# Substitutions in an antibody Fv against Desulfurellales MazF

A loop arginine, with a long stem to pack against and a charged tip to pair with, is the most distinctive residue of this site. It sits beside a leucine and a glycine on the target, a transcriptional modulator of MazE/toxin (MazF) from Desulfurellales.

Target sequence: MTRYSFGDIVIIGFPFTNMNNAVMRPAMVLVDIGDEDVIVCKITSQKRDVDTDLYINNWRDKGLLRQSYVRLSKIATLNRKDIKKKMDRLNEEDIEKAKDILRKLLEL

Starting Fv: VH: EVQLVESGGGLVQPGGSLRLSCAASGFNLNNYDIHWVRQAPGQGLEWVAYIDAESGSTSYADSVKGRFTISADTSKNTAYLQMNSLRAEDTAVYYCARVNFDPDPKPLTVYIYYWGQGTLVTVSS VL: DIQMTQSPSSLSASVGDRVTITCRASQSIGDALAWYQQKPGKAPKLLIYSATSLLSGVPSRFSGSRSGTDFTLTISSLQPEDFATYYCQQIPSYNTIGTFGQGTKVEIK

Predicted starting complex, target first:
Amino acid sequence: MTRYSFGDIVIIGFPFTNMNNAVMRPAMVLVDIGDEDVIVCKITSQKRDVDTDLYINNWRDKGLLRQSYVRLSKIATLNRKDIKKKMDRLNEEDIEKAKDILRKLLEL
Amino acid sequence: EVQLVESGGGLVQPGGSLRLSCAASGFNLNNYDIHWVRQAPGQGLEWVAYIDAESGSTSYADSVKGRFTISADTSKNTAYLQMNSLRAEDTAVYYCARVNFDPDPKPLTVYIYYWGQGTLVTVSS
Amino acid sequence: DIQMTQSPSSLSASVGDRVTITCRASQSIGDALAWYQQKPGKAPKLLIYSATSLLSGVPSRFSGSRSGTDFTLTISSLQPEDFATYYCQQIPSYNTIGTFGQGTKVEIK
């Protein structure tokens, strides 16, 4: 069983009831609870001028086709089976920035 | 610094064999699909084979099925294309390539982005 | 199997010309199409993905469009560095075989 860590970039899938079309998107792992659940944040190319987005350094090398952001305000709990592949991991600098943003967002 | 470096090309007789290597650096081979694409002299691009090193899943173009085998050694961060029963029409530059992912949600989300420089295979008597 | 019919196979143009290249898919592929540029002796470079999305760093004179199963690459004002061969590639809905068009060679008139 694959264990995920904070800062891992994963591909998550949302199969439609019409099985010919699956929607996939990137996300960043916040925590692997260790049962069936993994908590993630959305990754998106849509720039917003907000304090809670983290720009992904070296996004090309990380497997993304364009400038991308972790939207740390968009948190979701997923079933582990919905994670299709681990793609890469944020740089340590970006991981520390993500933690700082989350501390402020969550008032910790 | 994602890099792909092909090697193992050369001159070979019809019916012979070659093994091409694709050495990956700057990323973990287990995390990305690797494609082989070839180009005959003066001709267009032809997709050859694909491997998902994590699952071991592979796929081949009809023109090479039964003759070529794609594999990966994740401990060496290297993919391979074993080419058997070579024919003159297999003469080409062989590229290995890695995909990148479109971050927007869509039914199909990966595109070839990183290419090696290619290795020439010549099949002739 | 899905076939990609690319036209024209070659064209001659002058610097400043508007150039249009077309690929037709034999069946519906949605927006799952890429455009590549290749210069002699070099590996291809991705220009456009998802039919219309311009890769970062690619000049804005390049654009892509789709009408049904017909896909178009347009260069609005041809530059000397744009003389190259262009390929479309069909990308299936799952990580599988991608089919390339036959290519379009753009040459100096």

All structures and effects here come from comparing computed models, and none is measured. HC and LC mark the binder's heavy and light chains, and numbering is sequential along each chain. Each design is compared with its parent, the best design up to that point.

## HC R98Y

Predicted binding deteriorates sharply versus the parent. HC R98, at the base of CDR-H3, only grazes target R60, D61 and G63, yet with tyrosine there the complex cannot be modelled reliably. Those light contacts don't explain the loss, though the arginine may support the loop's shape.

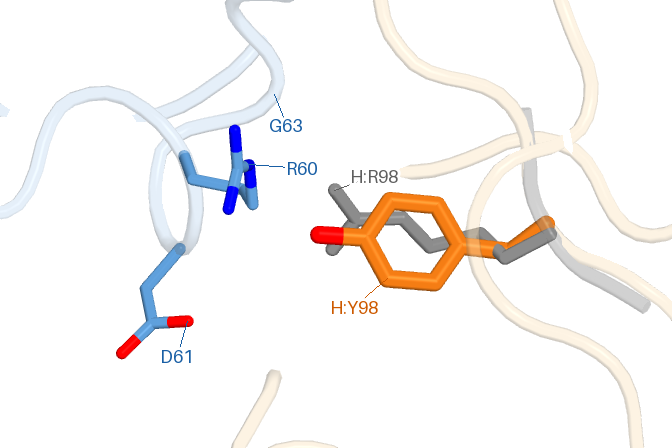
HC R98Y near target R60, D61 and G63, with the old side chain gray, the new one orange and target residues blue. Only one of the repeated predictions is pictured each time, with dashes for its possible hydrogen bonds; the discussion ignores those that don't recur across predictions.

## LC Y49R

With LC Y49R in place, the model suggests the Fv binds worse. The framework tyrosine packs on target L65 and hydrogen-bonds to R66. Arginine packs on both but brings its positive charge close to R66, so repulsion is a likely cause. HC P103 also loses its contact with that target arginine.

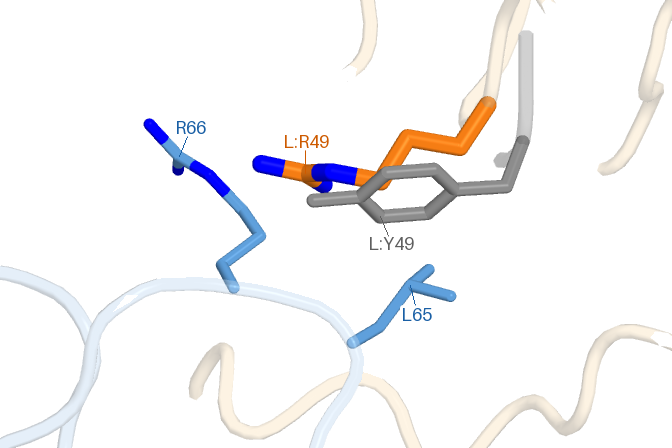
LC Y49R beside target L65 and R66.

## HC F101Y

If you make HC F101Y, predicted binding stays about level. Either CDR-H3 ring packs on target I11 and M87, with backbone hydrogen bonds to G63 and L65. Tyrosine gives up target R25 and P26, while HC D104 gains contacts with target T44 and S45, perhaps in compensation. The parent keeps phenylalanine.

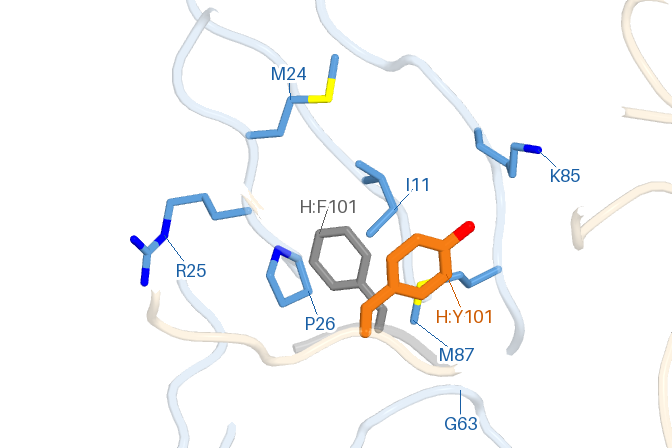
HC F101Y among target I11, R25, P26, G63 and M87.

## HC P107L

For HC P107L, we'd expect binding on par with the parent's. This CDR-H3 proline just brushes target N21 and A22. Leucine packs against N21, but HC F101 and P103 both lose target P26, which may cancel any gain. Proline stays.

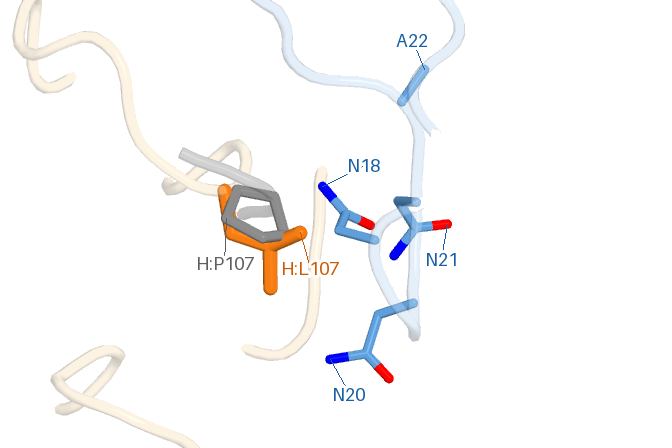
HC P107L near target N21 and A22.

## HC N31Y

The HC N31Y variant is predicted to bind much like the parent. In CDR-H1, asparagine packs on target K86 and M87 and hydrogen-bonds to the M87 backbone. Tyrosine trades that bond for extra packing on target D88, apparently an even exchange, and is not adopted.

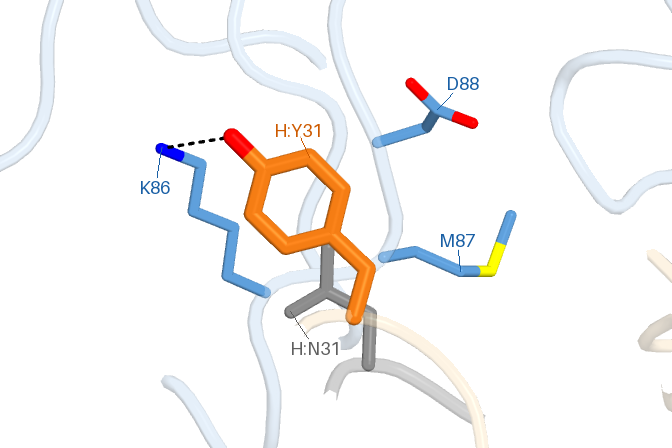
HC N31Y beside target K86, M87 and D88.

## HC N100F + LC S56G

For modelled binding, HC N100F + LC S56G is highly detrimental, and no dependable complex emerges. In the parent, HC N100 hydrogen-bonds to the backbone of target R60 and L64 and nestles against G63, L64 and L65. The backbone of LC S56, in CDR-L2, bonds to target R60. A phenyl ring cannot replace the amide's bonds and may not fit, though the glycine could contribute too.

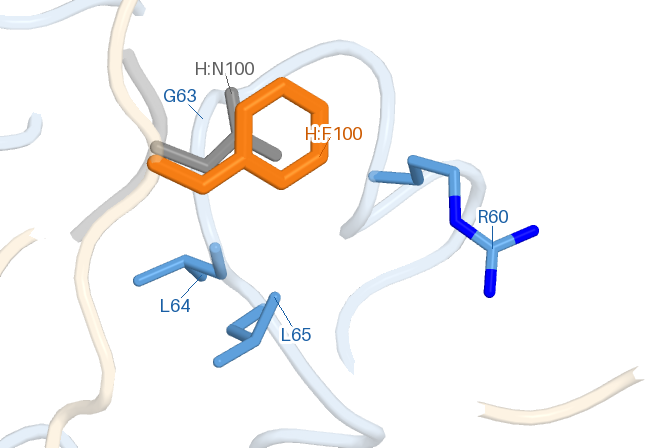
HC N100F beside target R60, G63, L64 and L65.

## HC Y32F

Predicted binding improves with HC Y32F. The CDR-H1 tyrosine hydrogen-bonds to target D88 and the backbone of K62, G63 and M87. Phenylalanine loses all those bonds and keeps the packing on G63 and M87, so the contacts alone don't explain the gain. Possibly burying the hydroxyl costs more than its bonds repay. This design becomes the parent.

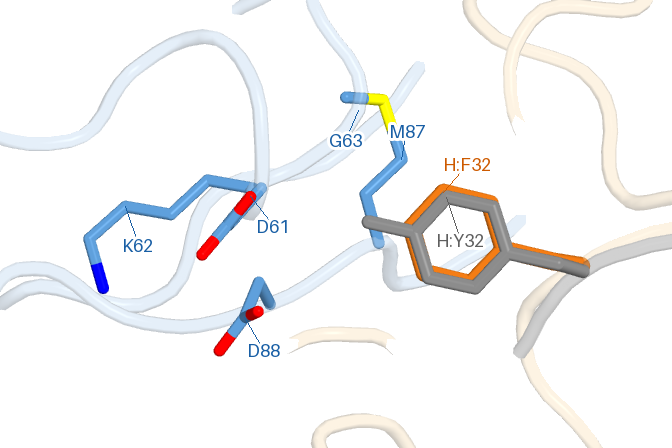
HC Y32F among target K62, G63, M87 and D88.

## HC N100S + HC D102F

With HC N100S + HC D102F, the Fv is predicted to bind far worse. Serine still touches target G63 and L65 but lacks the asparagine's bonds to the R60 and L64 backbone. HC D102 hardly meets target L65, whereas phenylalanine there packs on R66. Meanwhile HC D104 loses its salt bridge to target R66, despite added contact with S45. Either polar loss could matter, and the substitutions aren't separated.

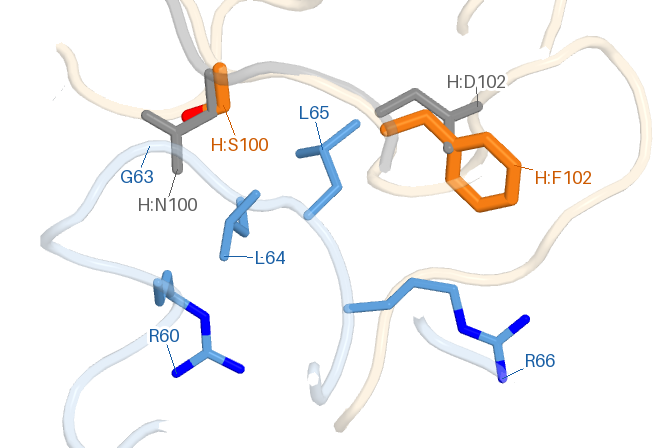
HC N100S + HC D102F near target R60, G63, L64, L65 and R66.

## HC D52F + HC R98Y + LC L55V

If you make HC D52F + HC R98Y + LC L55V, predicted binding plunges, leaving no trustworthy structure. The substitutions remove the CDR-H2 aspartate that salt-bridges to target K85, the arginine that in this parent bonds to the target D61 backbone, and a CDR-L2 leucine that skims target L65. HC R98Y was very damaging alone, so this says little about the other two.

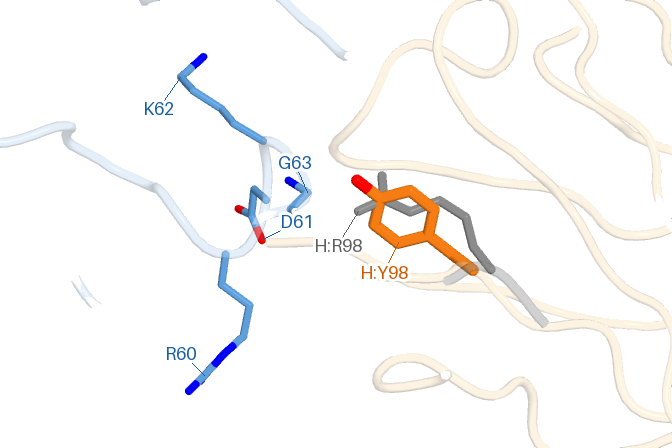
HC R98Y near target R60, D61, K62 and G63.

## HC F101Y + HC L108M

For HC F101Y + HC L108M, we'd expect stronger binding than the parent's. The ring at HC 101 keeps target I11 and its backbone bonds, exchanging M24, R25 and P26 for M87. Further along CDR-H3, HC L108 touches only target M24, while methionine packs on I11, M24 and R25 and adds a backbone bond to M24.

HC D102 gains packing on target L65 and a salt bridge to R66. On the other hand, HC P103 loses target R66 and HC K106 approaches the like-charged target R25. Since HC F101Y alone was neutral in an earlier parent, the flexible methionine may be filling space the ring leaves, but it is never tried alone. Both carry forward.

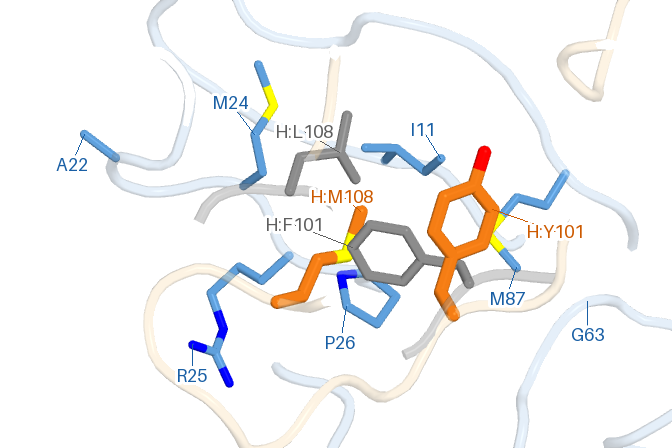
HC F101Y + HC L108M among target I11, M24, R25, P26 and M87.

## LC Y94D

The LC Y94D variant is a weaker binder than the parent in the prediction. The CDR-L3 tyrosine packs on target M24, while aspartate only grazes N21. Losing that hydrophobic contact probably hurts, even though HC K106 is no longer close to target R25.

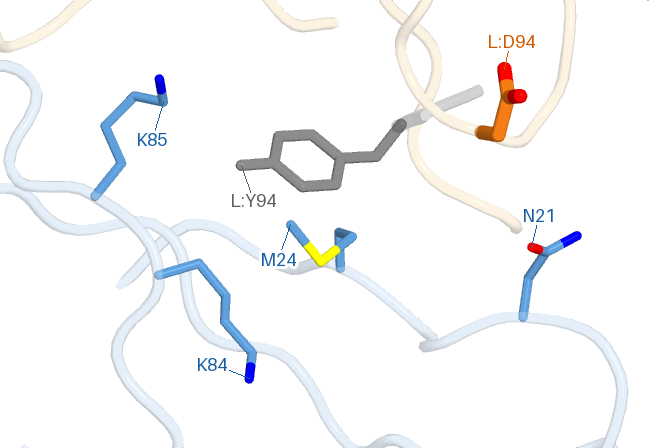
LC Y94D near target N21 and M24.

## HC E54D + HC P103I + LC Y94D

For predicted binding, HC E54D + HC P103I + LC Y94D is beneficial. At the CDR-H3 tip, proline packs only on target P26. Isoleucine extends to T44 and S45 and makes a backbone hydrogen bond to R25, perhaps helped by having the amide hydrogen that proline lacks. HC 54, in CDR-H2, goes from brushing target K84, K85 and K86 to brushing only K84, and LC D94 has no lasting contact.

HC Y114 gains bonds to the target R60 and D61 backbone, and HC Y113 picks up target L65 as HC D102 and LC L55 lose it. LC Y94D alone hurt this same parent, so the gain probably involves the HC pair, with the contacts pointing toward P103I without isolating it. All three enter the new parent.

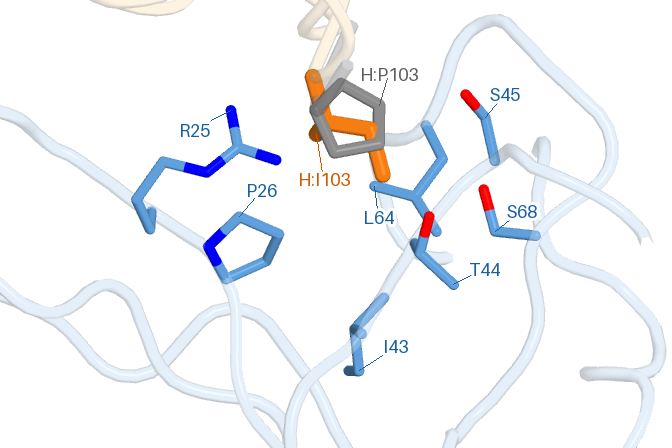
HC P103I among target R25, P26, T44 and S45.

## HC N31M + HC I103W + HC Y113W

Predicted binding deteriorates severely with HC N31M + HC I103W + HC Y113W, and the model finds no convincing complex. In the parent, HC N31 bonds to the target K86 and M87 backbone, HC I103 fits against target P26, T44 and S45, and HC Y113 bonds to target R60 while packing on R60 and L65. Tryptophan may be too bulky at either CDR-H3 position, but no single substitution can be blamed.

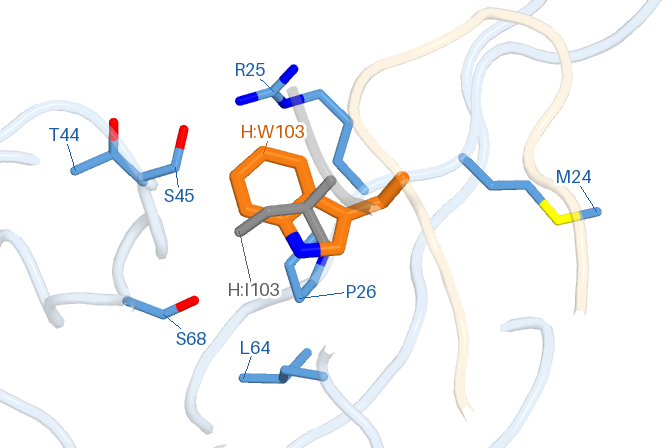
HC I103W among target R25, P26, T44 and S45.

## HC Y101Q + HC D104S + HC Y114M

With HC Y101Q + HC D104S + HC Y114M, modelled binding is much worse. Glutamine keeps target I11 and the backbone bonds but loses M87. Serine gives up the bond to target S45 and the salt bridge to R66, and just grazes R25. Methionine packs on target R60 in place of the tyrosine's bonds to R60 and D61. HC D102 also loses its salt bridge to target R66, and LC Y49 loses some contact with target L65 and R66. The damage may well be cumulative.

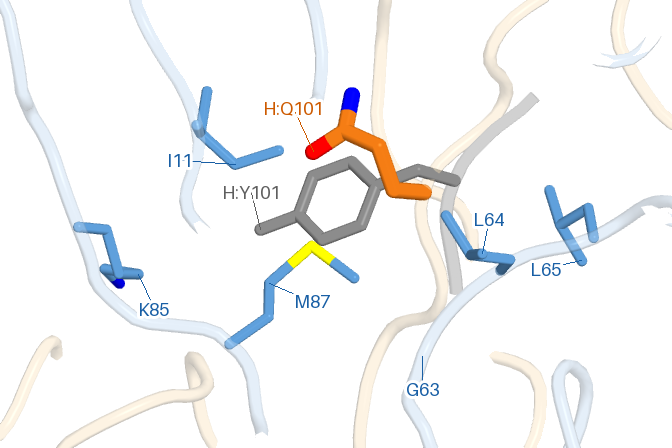
HC Y101Q among target I11, G63, L65 and M87.

## LC I91A

If you make LC I91A, predicted binding hardly moves. Neither residue at this CDR-L3 position stays in contact with the target, which fits the result. The parent is unchanged.

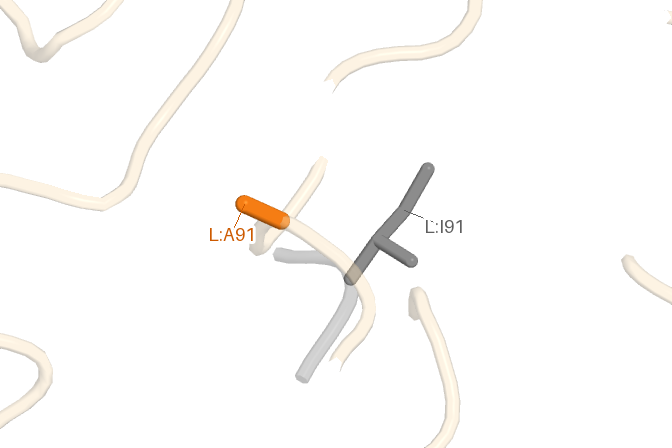
LC I91A, with no target residue close enough to draw.

## HC N30T + HC T109E

For HC N30T + HC T109E, we'd expect weaker binding than the parent's. Neither original residue holds a target contact. The new CDR-H1 threonine brushes target K85, and the CDR-H3 glutamate makes no lasting contact. HC Y101 loses target I11, so an indirect loop shift is possible, though the cause is unclear.

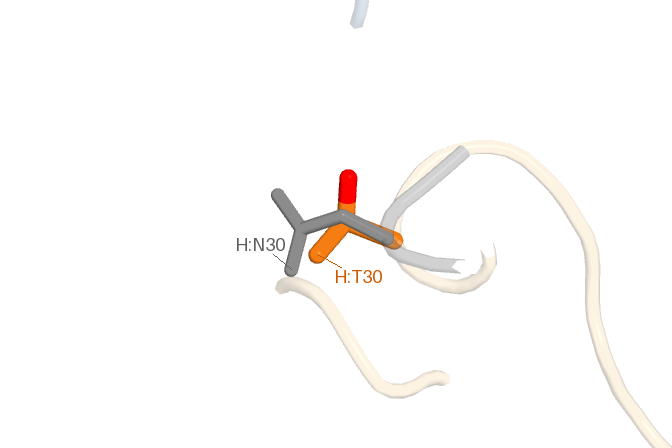
HC N30T, with no target residue close enough to draw.

## HC N28S + HC L29I

The HC N28S + HC L29I variant is predicted to bind about as well as the parent. Both CDR-H1 positions lack persistent target contacts before and after, and neither substitution is kept.

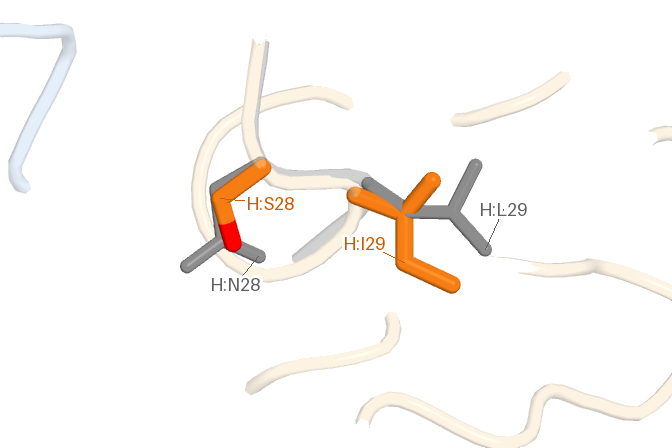
HC N28S + HC L29I, with no target residue close enough to draw.

## What this target wants from a binder

The best design carries HC Y32F + HC E54D + HC F101Y + HC P103I + HC L108M + LC Y94D. Its interface is confidently modelled, and its predicted binding is far better than the starting Fv's.

Final Fv: VH: EVQLVESGGGLVQPGGSLRLSCAASGFNLNNFDIHWVRQAPGQGLEWVAYIDADSGSTSYADSVKGRFTISADTSKNTAYLQMNSLRAEDTAVYYCARVNYDIDPKPMTVYIYYWGQGTLVTVSS VL: DIQMTQSPSSLSASVGDRVTITCRASQSIGDALAWYQQKPGKAPKLLIYSATSLLSGVPSRFSGSRSGTDFTLTISSLQPEDFATYYCQQIPSDNTIGTFGQGTKVEIK

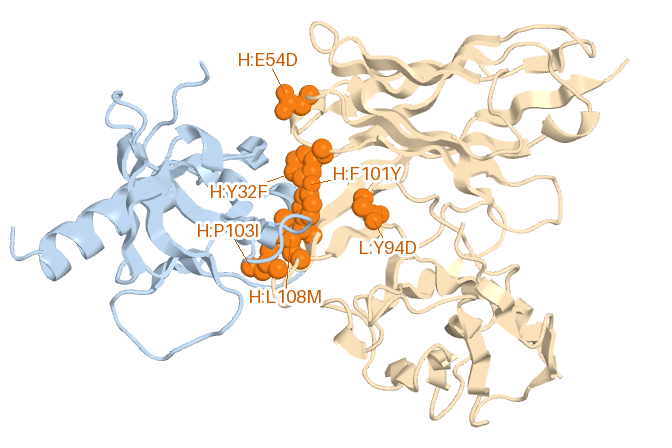
The whole final complex, with the target pale blue, the binder pale orange and side chains that differ from the start as orange spheres.

The predictions favor an interface carried mainly by CDR-H3, with hydrophobic packing from an aromatic at HC 101 on target I11 and M87, methionine at HC 108 on target I11 and M24, and isoleucine at HC 103 on target P26, T44 and S45. In CDR-H1, they prefer phenylalanine to tyrosine at HC 32.

Around that packing, the favored design keeps polar partners. HC R98, N100, Y113 and Y114 hydrogen-bond along the target's R60 to L64 stretch. HC D33 and D52 pair with target K85, while HC D102, HC D104 and LC Y49 engage target R66. Many of these are changed only in combination or not at all, so their individual worth is uncertain.

The predictions argue against tyrosine at HC 98 and a positive charge at LC 49, and, less directly, against replacing HC N100, stripping the acids around target R66, or adding tryptophans at HC 103 and 113. LC Y94D is unfavorable alone, so its presence in the best design is no reason to copy it.